The starting design is a 112-residue nanobody (VHH) directed at a bacterial peptide-methionine (R)-S-oxide reductase, or possibly one domain of it. All structures here, and every gain or loss in binding, are computational estimates rather than measurements.

Target sequence: MFNRKPIGTTASADATGVYCCSSCSAALFEAHTKFDSGTGYPSFWAAMPERVEERLLTTYGQERTQVRCASCGAHLGHRFADERTPSAVRYCIRDDAIHARKPA

Starting nanobody: EVQLVESGGGLVQAGGSLRLSCVASGIGATLINMAWYRQPPGNERDWVATIVGSFIVYADSVKGRFTVSRDNAKNTLYLQMNSLEPEDTATYYCWDQNKKIWGQGTLVTVSS

Co-folded model of the target and the binder:
């Protein structure tokens, strides 16, 4: 299901700008890494270098990787394996945790 | 283990061209998911371009002037920069998104 279309072949031709932390405005994700995962939540195949922290959690025997803003520590969402993406991962981010900003 | 080394920076006049190289070395060195960033003097690093497999995306400010290419036999990523402008002055870095490592940077200075 998740692998119907490779991200690299369906990305917008002019995918520029960034998505910033709603809590502190730090830039977190480049717009060109955003894709439609079919979940209804913003999804990215890469974070900007050093802009997120990842924390492995184990709850009820399930491992999940929490994603937090590296600047302010705000909870953003989780990282999952996703073979559709070039990085083989997906950052599944809360809609209210980020906002779009166009490049200067 | 894996190291990235940029080279090819220098002083060039506006309108000129320059080709940067990023050589990956070490066990497990590959150039599958790579990006170029640049840091203008006194500013934060800005995204320039990303290459993942055959997919390449450029920042608006460099489209049509810069070209990314990869030579897998040499484990080298290239950034061809044409029609350079003084605003392109920066230290240029390659970034390996999978291994989360930076290169050391190479300085490009574009004079008017």
């Amino acid at each position: 299901m998740f692998n119907r279309k490779p991200i690299g072949t369906t990305a917008s031709a002019d995918a520029t700008g960034v998505y910033c932390c709603s809590s502190c405005s730090a830039a977190l994700f480049e717009a060109h890494t955003k894709f439609d995962s079919g979940t209804g939540y913003p999804s990215f195949w890469a974070a900007m270098p050093e802009r997120v922290e990842e924390r492995l959690l184990t709850t009820y025997g399930q491992e999940r990787t929490q994603v937090r803003c590296a600047s302010c520590g705000a909870h953003l969402g989780h990282r999952f394996a996703d073979e559709r993406t070039p990085s083989a991962v997906r950052y599944c981010i809360r809609d209210d945790a980020i906002h779009a900003r166009k490049p200067a | 283990e894996v190291q990235l080394v940029e080279s090819g920076g220098g002083l060039v006049q506006a309108g000129g061209s320059l080709r940067l190289s990023c050589v990956a070395s070490g066990i497990g060195a590959t150039l599958i998911n790579m990006a170029w960033y640049r840091q203008p003097p006194g500013n934060e690093r800005d995204w320039v371009a990303t290459i993942v497999g055959s997919f390449i995306v450029y920042a608006d400010s460099v489209k049509g002037r810069f070209t990314v290419s990869r030579d897998n036999a040499k484990n080298t990523l290239y950034l061809q920069m044409n029609s350079l402008e003084p605003e392109d002055t920066a230290t240029y870095y390659c970034w390996d998104q999978n291994k989360k490592i930076w290169g050391q940077g190479t300085l490009v200075t574009v004079s008017s």

Residues are numbered sequentially along each chain, not by an antibody scheme. The nanobody sits on a surface made mostly of loops. Its CDR2 residues Thr50, Val52, Phe55 and Val57 cover the target's Gly8, His32, Trp45 and Pro86. In CDR3, Trp95 rests on target Pro49 and Gln97 on target Ala46.

The framework takes part too. Tyr37 and Trp102 flank target Pro49 and hydrogen-bond to target Glu30 and Glu50 respectively, Trp47 lies against target Glu30 and His32, and Asp60 meets target Thr16. Binder Glu44 and Lys63 form salt bridges with target Arg51 and Asp14. Each variant is built on the incumbent, the best design so far, and compared with it.

## Variant 1: N33F

According to the prediction, the N33F variant binds the target better than the starting design. In CDR1, Asn33 only grazes target Trp45 and Ser87, whereas Phe33 settles against both. A nonpolar ring plausibly covers the tryptophan better than a short amide can. The gain comes even though binder Glu44 loses its salt bridge to Arg51 and binder Val52 loses contact with Trp45. N33F is carried forward.

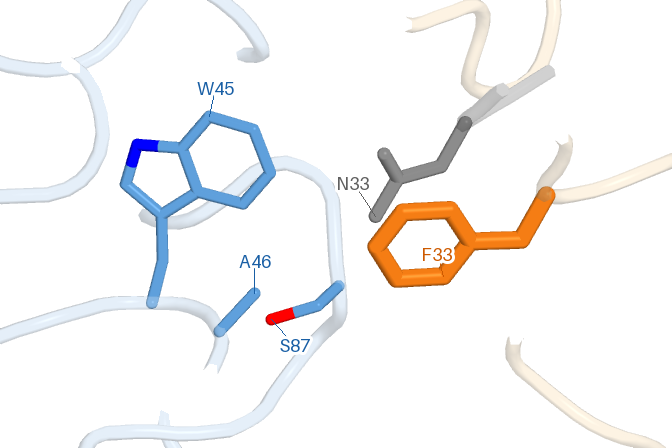
N33F beside target Trp45, Ala46 and Ser87, with the old side chain in gray, the new one in orange and target residues in blue. Dashes in these pictures mark polar contacts in a single prediction; some don't hold up in repeat predictions, and the text doesn't count them.

## Variant 2: W95L

Next to the incumbent, the W95L variant is predicted to bind far worse. Binder Trp95 lies against target Pro49, a favorable pairing of a flat aromatic face with a proline ring. With leucine there, the nanobody cannot be placed reliably, so the new contacts are unknown. Hydrophobicity alone seems insufficient, and Trp95 stays.

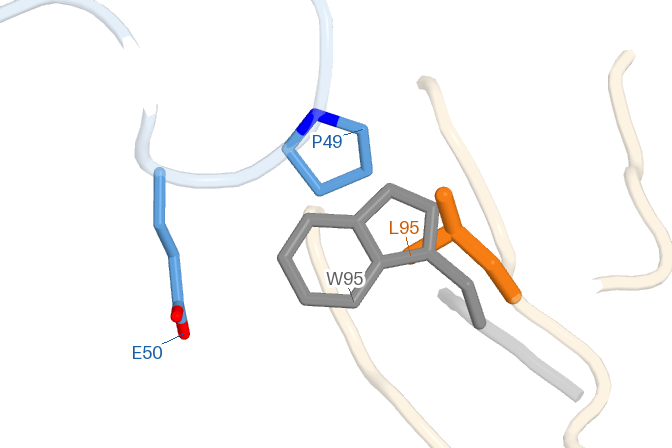
W95L with target Pro49 and Glu50.

## Variant 3: V52L+V57A

Our model suggests that V52L+V57A severely hinders recognition of the target. In the incumbent's CDR2, Val52 contacts target Pro86 and Val57 contacts target His32. The variant gives no trustworthy complex. Leucine might crowd the first site, or alanine might leave a gap at the second, but the effects cannot be separated. Neither is kept.

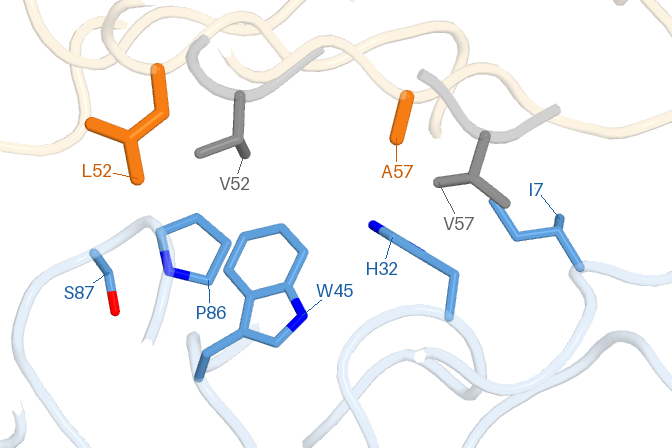
V52L+V57A near target His32, Trp45 and Pro86.

## Variant 4: T30S+V57F

T30S+V57F is expected to strengthen the complex with the target. Binder position 30, in CDR1, makes no consistent contact as either threonine or serine. At position 57, valine reaches only target His32, while phenylalanine also spans Thr9 and Trp45. Neighboring binder Phe55 gives up contacts with Trp45 and Pro86. The wider reach of the new ring is a plausible explanation, though this pair does not isolate it. Both replacements join the incumbent.

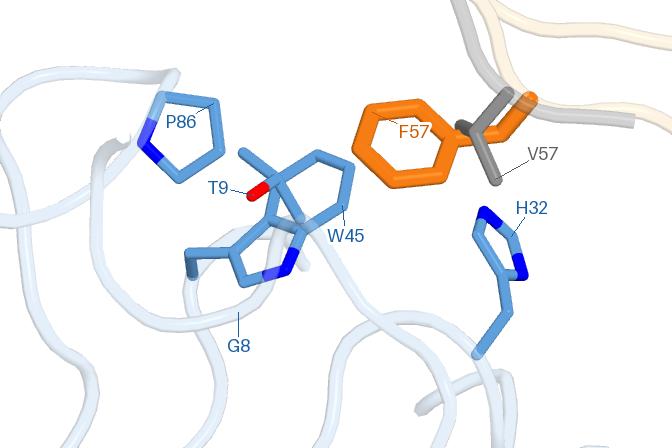
V57F with target Thr9, His32 and Trp45.

## Variant 5: F33Y+W95Y

There is reason to expect that F33Y+W95Y makes binding much weaker. In the incumbent, Phe33 meets target Trp45 and Ser87, and Trp95 now covers target Glu50 as well as Pro49. With tyrosine at both positions, no dependable binding arrangement emerges. Keeping the sites aromatic is apparently not enough, although either replacement could be responsible. The pair is dropped.

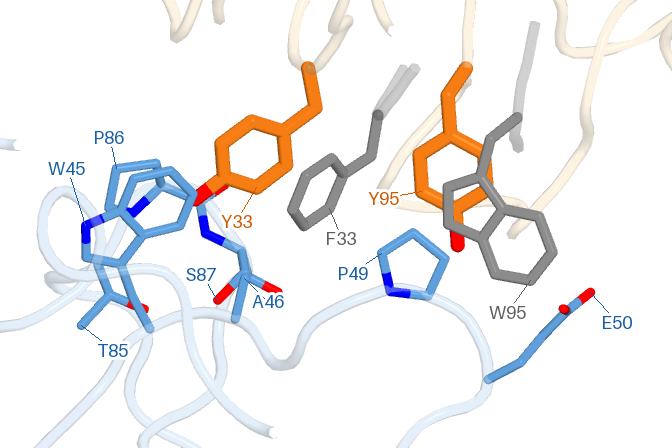
F33Y+W95Y with target Trp45, Pro49, Glu50 and Ser87.

## Variant 6: I32G+Q97H

I32G+Q97H is modelled as probably tighter than the incumbent. Binder position 32, in CDR1, has no lasting target contact before or after. In CDR3, Gln97 brushes target Ala47, and His97 brushes both Ala46 and Ala47. Binder Tyr37 also gains close packing against target Glu30. These small differences do not clearly explain the gain; glycine may let CDR1 adjust, but that is conjecture. Both replacements are carried forward.

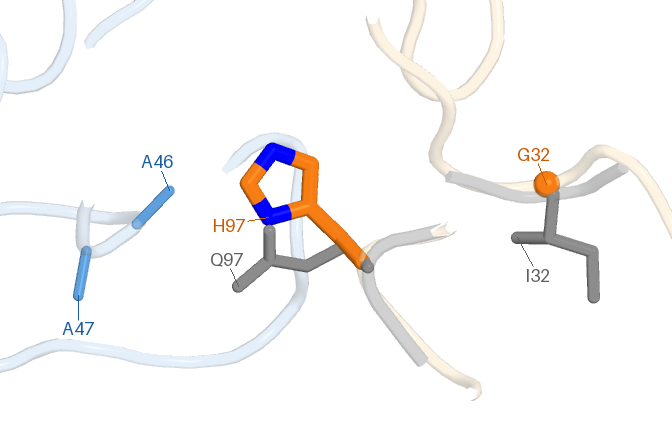
I32G+Q97H with target Ala46 and Ala47.

## Variant 7: F33W+F55Y

The prediction has F33W+F55Y binding far worse than the incumbent. Binder Phe33 sits on target Trp45 and Ser87, while Phe55 now lies against Pro6 and Thr9 near the target's N terminus. Enlarging both rings leaves the nanobody without a credible placement. Extra bulk or added polar groups may fit poorly at either site. Both phenylalanines stay.

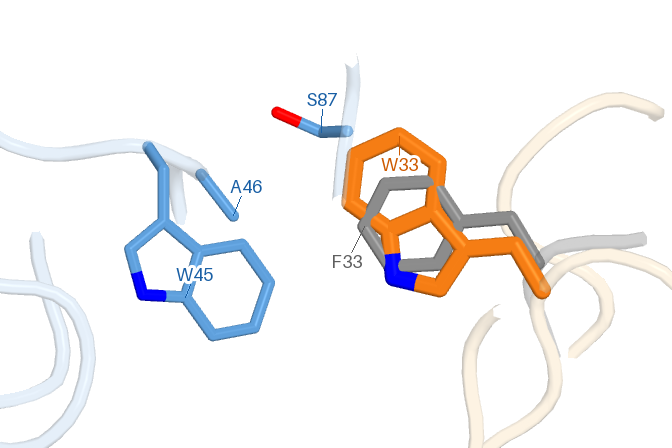
F33W with target Trp45, Ala46 and Ser87.

## Variant 8: W95I

Compared with the incumbent, W95I has much weaker predicted binding. Ile95 keeps contact with target Pro49 but loses the one tryptophan makes with Glu50. Binder His97 picks up Pro49 and binder Glu44 forms a salt bridge with target Arg101, while binder Arg45 comes unfavorably close to target Arg51. A branched aliphatic chain seems a poor substitute for the broad indole, and it is not adopted.

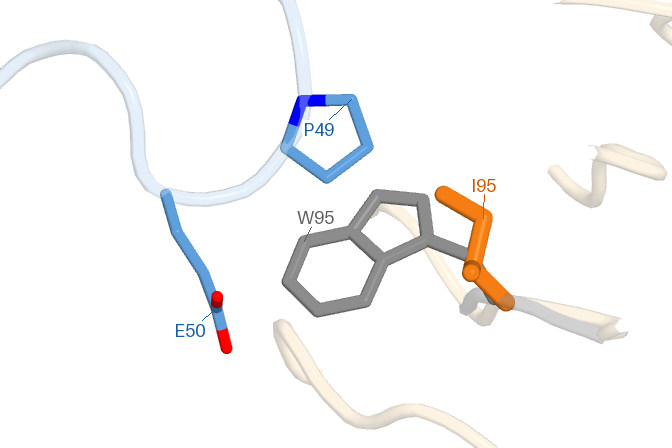
W95I with target Pro49 and Glu50.

## Variant 9: W95F

Our model suggests that W95F hinders recognition of the target. Phe95 also holds target Pro49 and misses Glu50, with binder His97 again moving onto Pro49. The setback is milder than with leucine or isoleucine, which suggests that an aromatic face helps and that tryptophan's larger ring system helps more. Trp95 is retained.

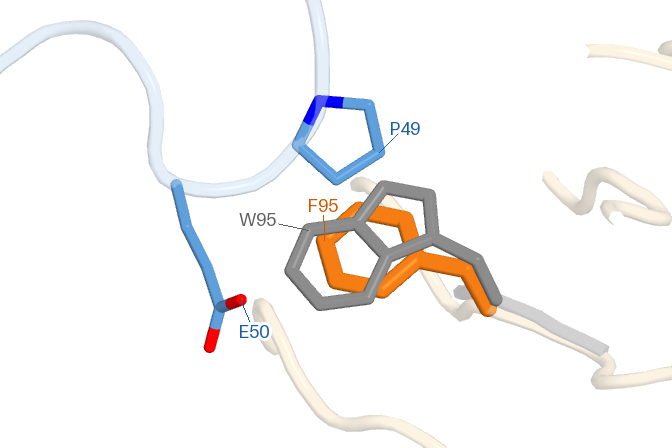
W95F with target Pro49 and Glu50.

## Variant 10: F57L

F57L is expected to weaken the complex. Leu57 keeps target His32 but lets go of Thr9 and Trp45. Binder Thr50 and Phe55 close in on Trp45 without making up the difference. This single replacement supports the idea that position 57 benefits from a ring wide enough to bridge the patch. Phe57 remains.

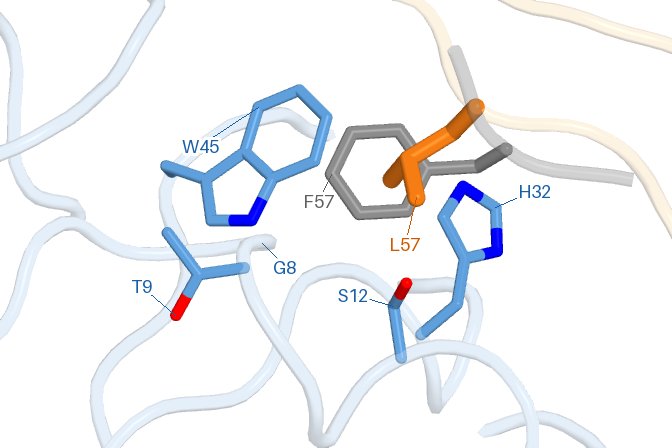
F57L with target Thr9, His32 and Trp45.

## Variant 11: F55L+H97N

There is reason to expect weaker binding from F55L+H97N. Leu55 contacts target Pro86 instead of Pro6 and Thr9. Asn97 keeps only a light touch on target Ala47, losing Ala46. Binder Tyr37 also loses both its hydrogen bond and its packing with target Glu30. Any of these losses could matter, and neither replacement is kept.

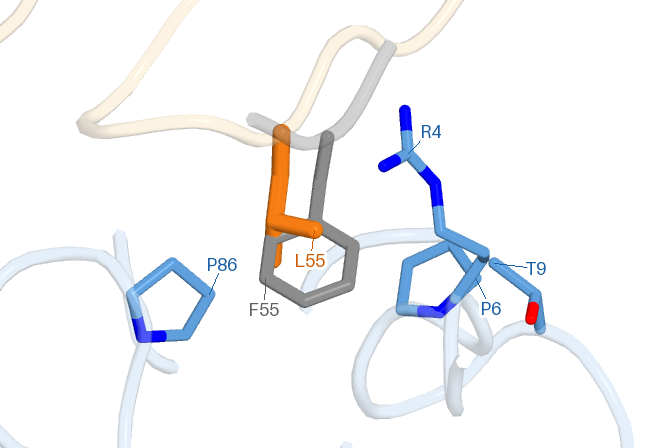
F55L with target Pro6, Thr9 and Pro86.

## Variant 12: F57V+W95N

F57V+W95N is modelled as probably far looser than the incumbent. Val57 retains only target His32, and Asn95 hardly reaches Pro49 and loses Glu50. The nanobody shifts on the target: its Phe55 picks up Trp45, and its Tyr37 disengages from Glu30. Removing both large rings presumably leaves too little surface to hold the original orientation. The incumbent stands.

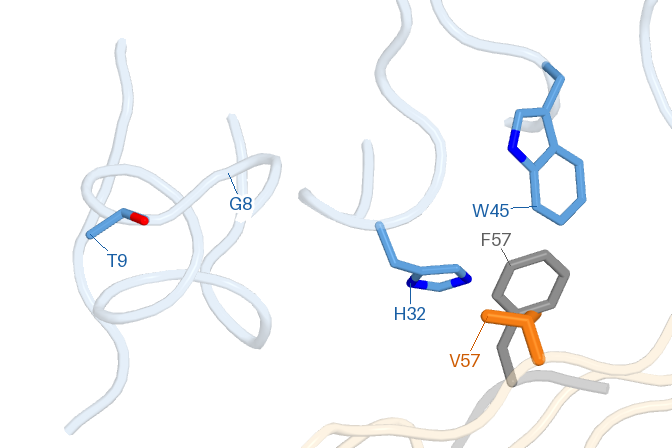
F57V with target Thr9, His32 and Trp45.

## Variant 13: F33Y+F55N

According to the prediction, F33Y+F55N binds far worse than the incumbent. Tyr33 meets target Trp45 and Ser87 just as phenylalanine does. Asn55 leaves target Pro6 and Thr9 and only skims Pro86, and binder Tyr37 packs less closely with Glu30. The visible loss is mainly at position 55, but unchanged contacts do not show that tyrosine is harmless. The pair is discarded.

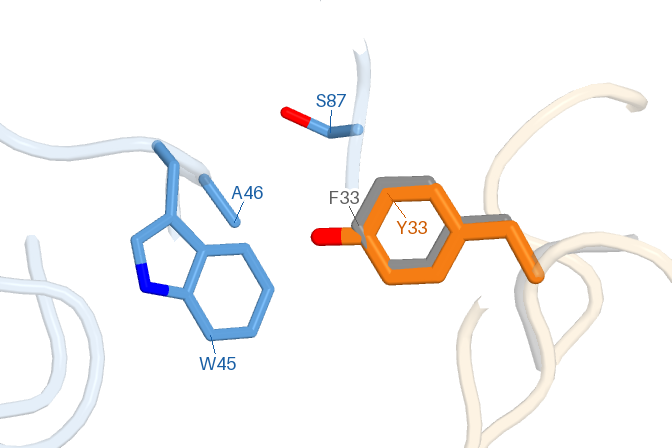
F33Y with target Trp45, Ala46 and Ser87.

## Variant 14: T50S

Next to the incumbent, T50S is computed to bind worse. In CDR2, Thr50 lightly touches target His32 and Trp45, whereas Ser50 reaches only His32. Threonine's methyl group may fill a small space beside the tryptophan, so even a marginal contact can count. Thr50 stays.

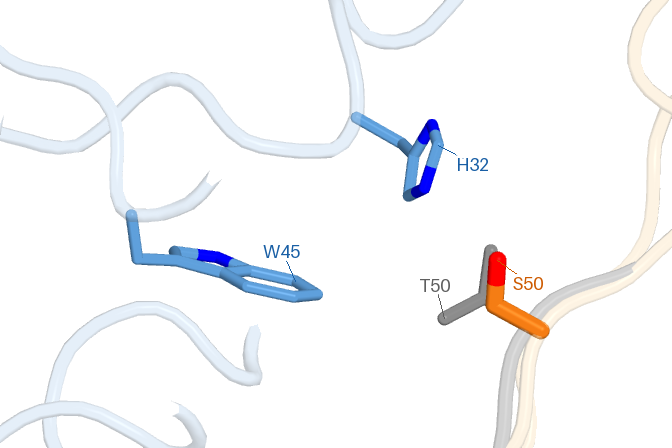
T50S with target His32 and Trp45.

## Variant 15: F33Y

Our model suggests that F33Y alone greatly hinders recognition of the target. Tyr33 keeps target Ser87 but loses Trp45. The added hydroxyl may be hard to accommodate or costly to bury, which would fit the poor predictions for both earlier pairs containing it. Lost contact cannot be the whole explanation, since Tyr33 still meets Trp45 in F33Y+F55N. Phe33 is retained.

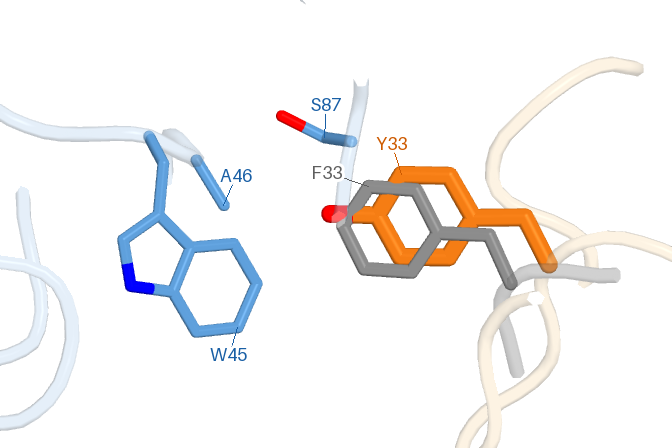
The single replacement F33Y with target Trp45, Ala46 and Ser87.

## Variant 16: F55D+F57H

F55D+F57H is expected to weaken the complex. Asp55 abandons target Pro6 and Thr9 and only grazes Pro86. His57 preserves contact with His32 and Trp45 but misses Thr9. Smaller, more polar side chains seem to cover the target's N-terminal stretch poorly, though their separate effects are unknown. Neither is adopted.

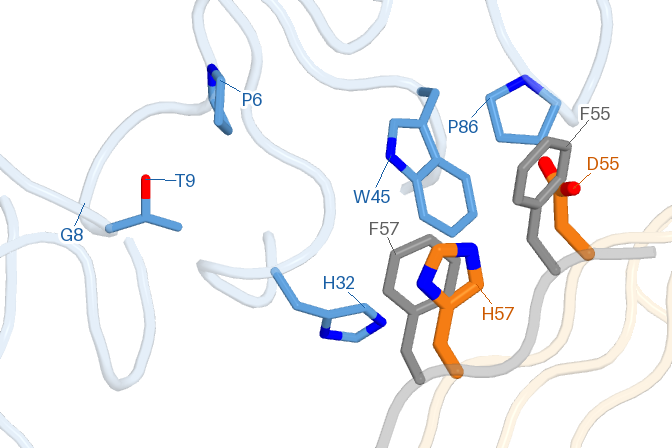
F55D+F57H with target Pro6, Thr9, His32, Trp45 and Pro86.

## The resulting design

The overall best is variant 6, which carries T30S+I32G+N33F+V57F+Q97H. It is predicted to bind far better than the starting design, with moderate confidence in the modelled interface.

Final nanobody: EVQLVESGGGLVQAGGSLRLSCVASGIGASLGFMAWYRQPPGNERDWVATIVGSFIFYADSVKGRFTVSRDNAKNTLYLQMNSLEPEDTATYYCWDHNKKIWGQGTLVTVSS

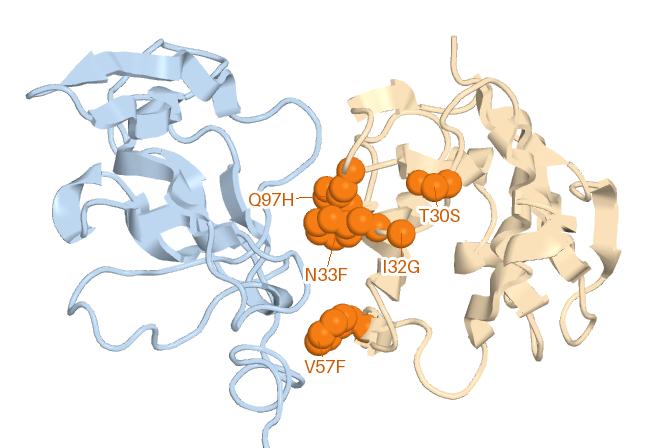
The whole final complex, with the target in pale blue, the binder in pale orange and side chains that differ from the start as orange spheres.

## What this target wants

The predictions favor broad aromatic side chains at specific binder positions: Phe33 against target Trp45 and Ser87, Phe57 across Thr9, His32 and Trp45, and Trp95 over Pro49 and Glu50. Single replacements support each of these choices, as well as threonine over serine at position 50. Phe55 against target Pro6 and Thr9 also looks worth keeping, though it is only ever replaced alongside another residue.

Around these, the modelled interface uses binder Tyr37 and Trp102 for hydrogen bonds to target Glu30 and Glu50, Trp47 against Glu30 and His32, Val52 against Pro86, and Asp60 against Thr16. Ser30, Gly32 and His97 arrive in favorable pairs, and their individual value is unresolved.

The predictions argue against tyrosine at binder position 33, smaller side chains at 57 or 95, and trimming Thr50. Here a close fit appears to matter more than general hydrophobicity or any one salt bridge.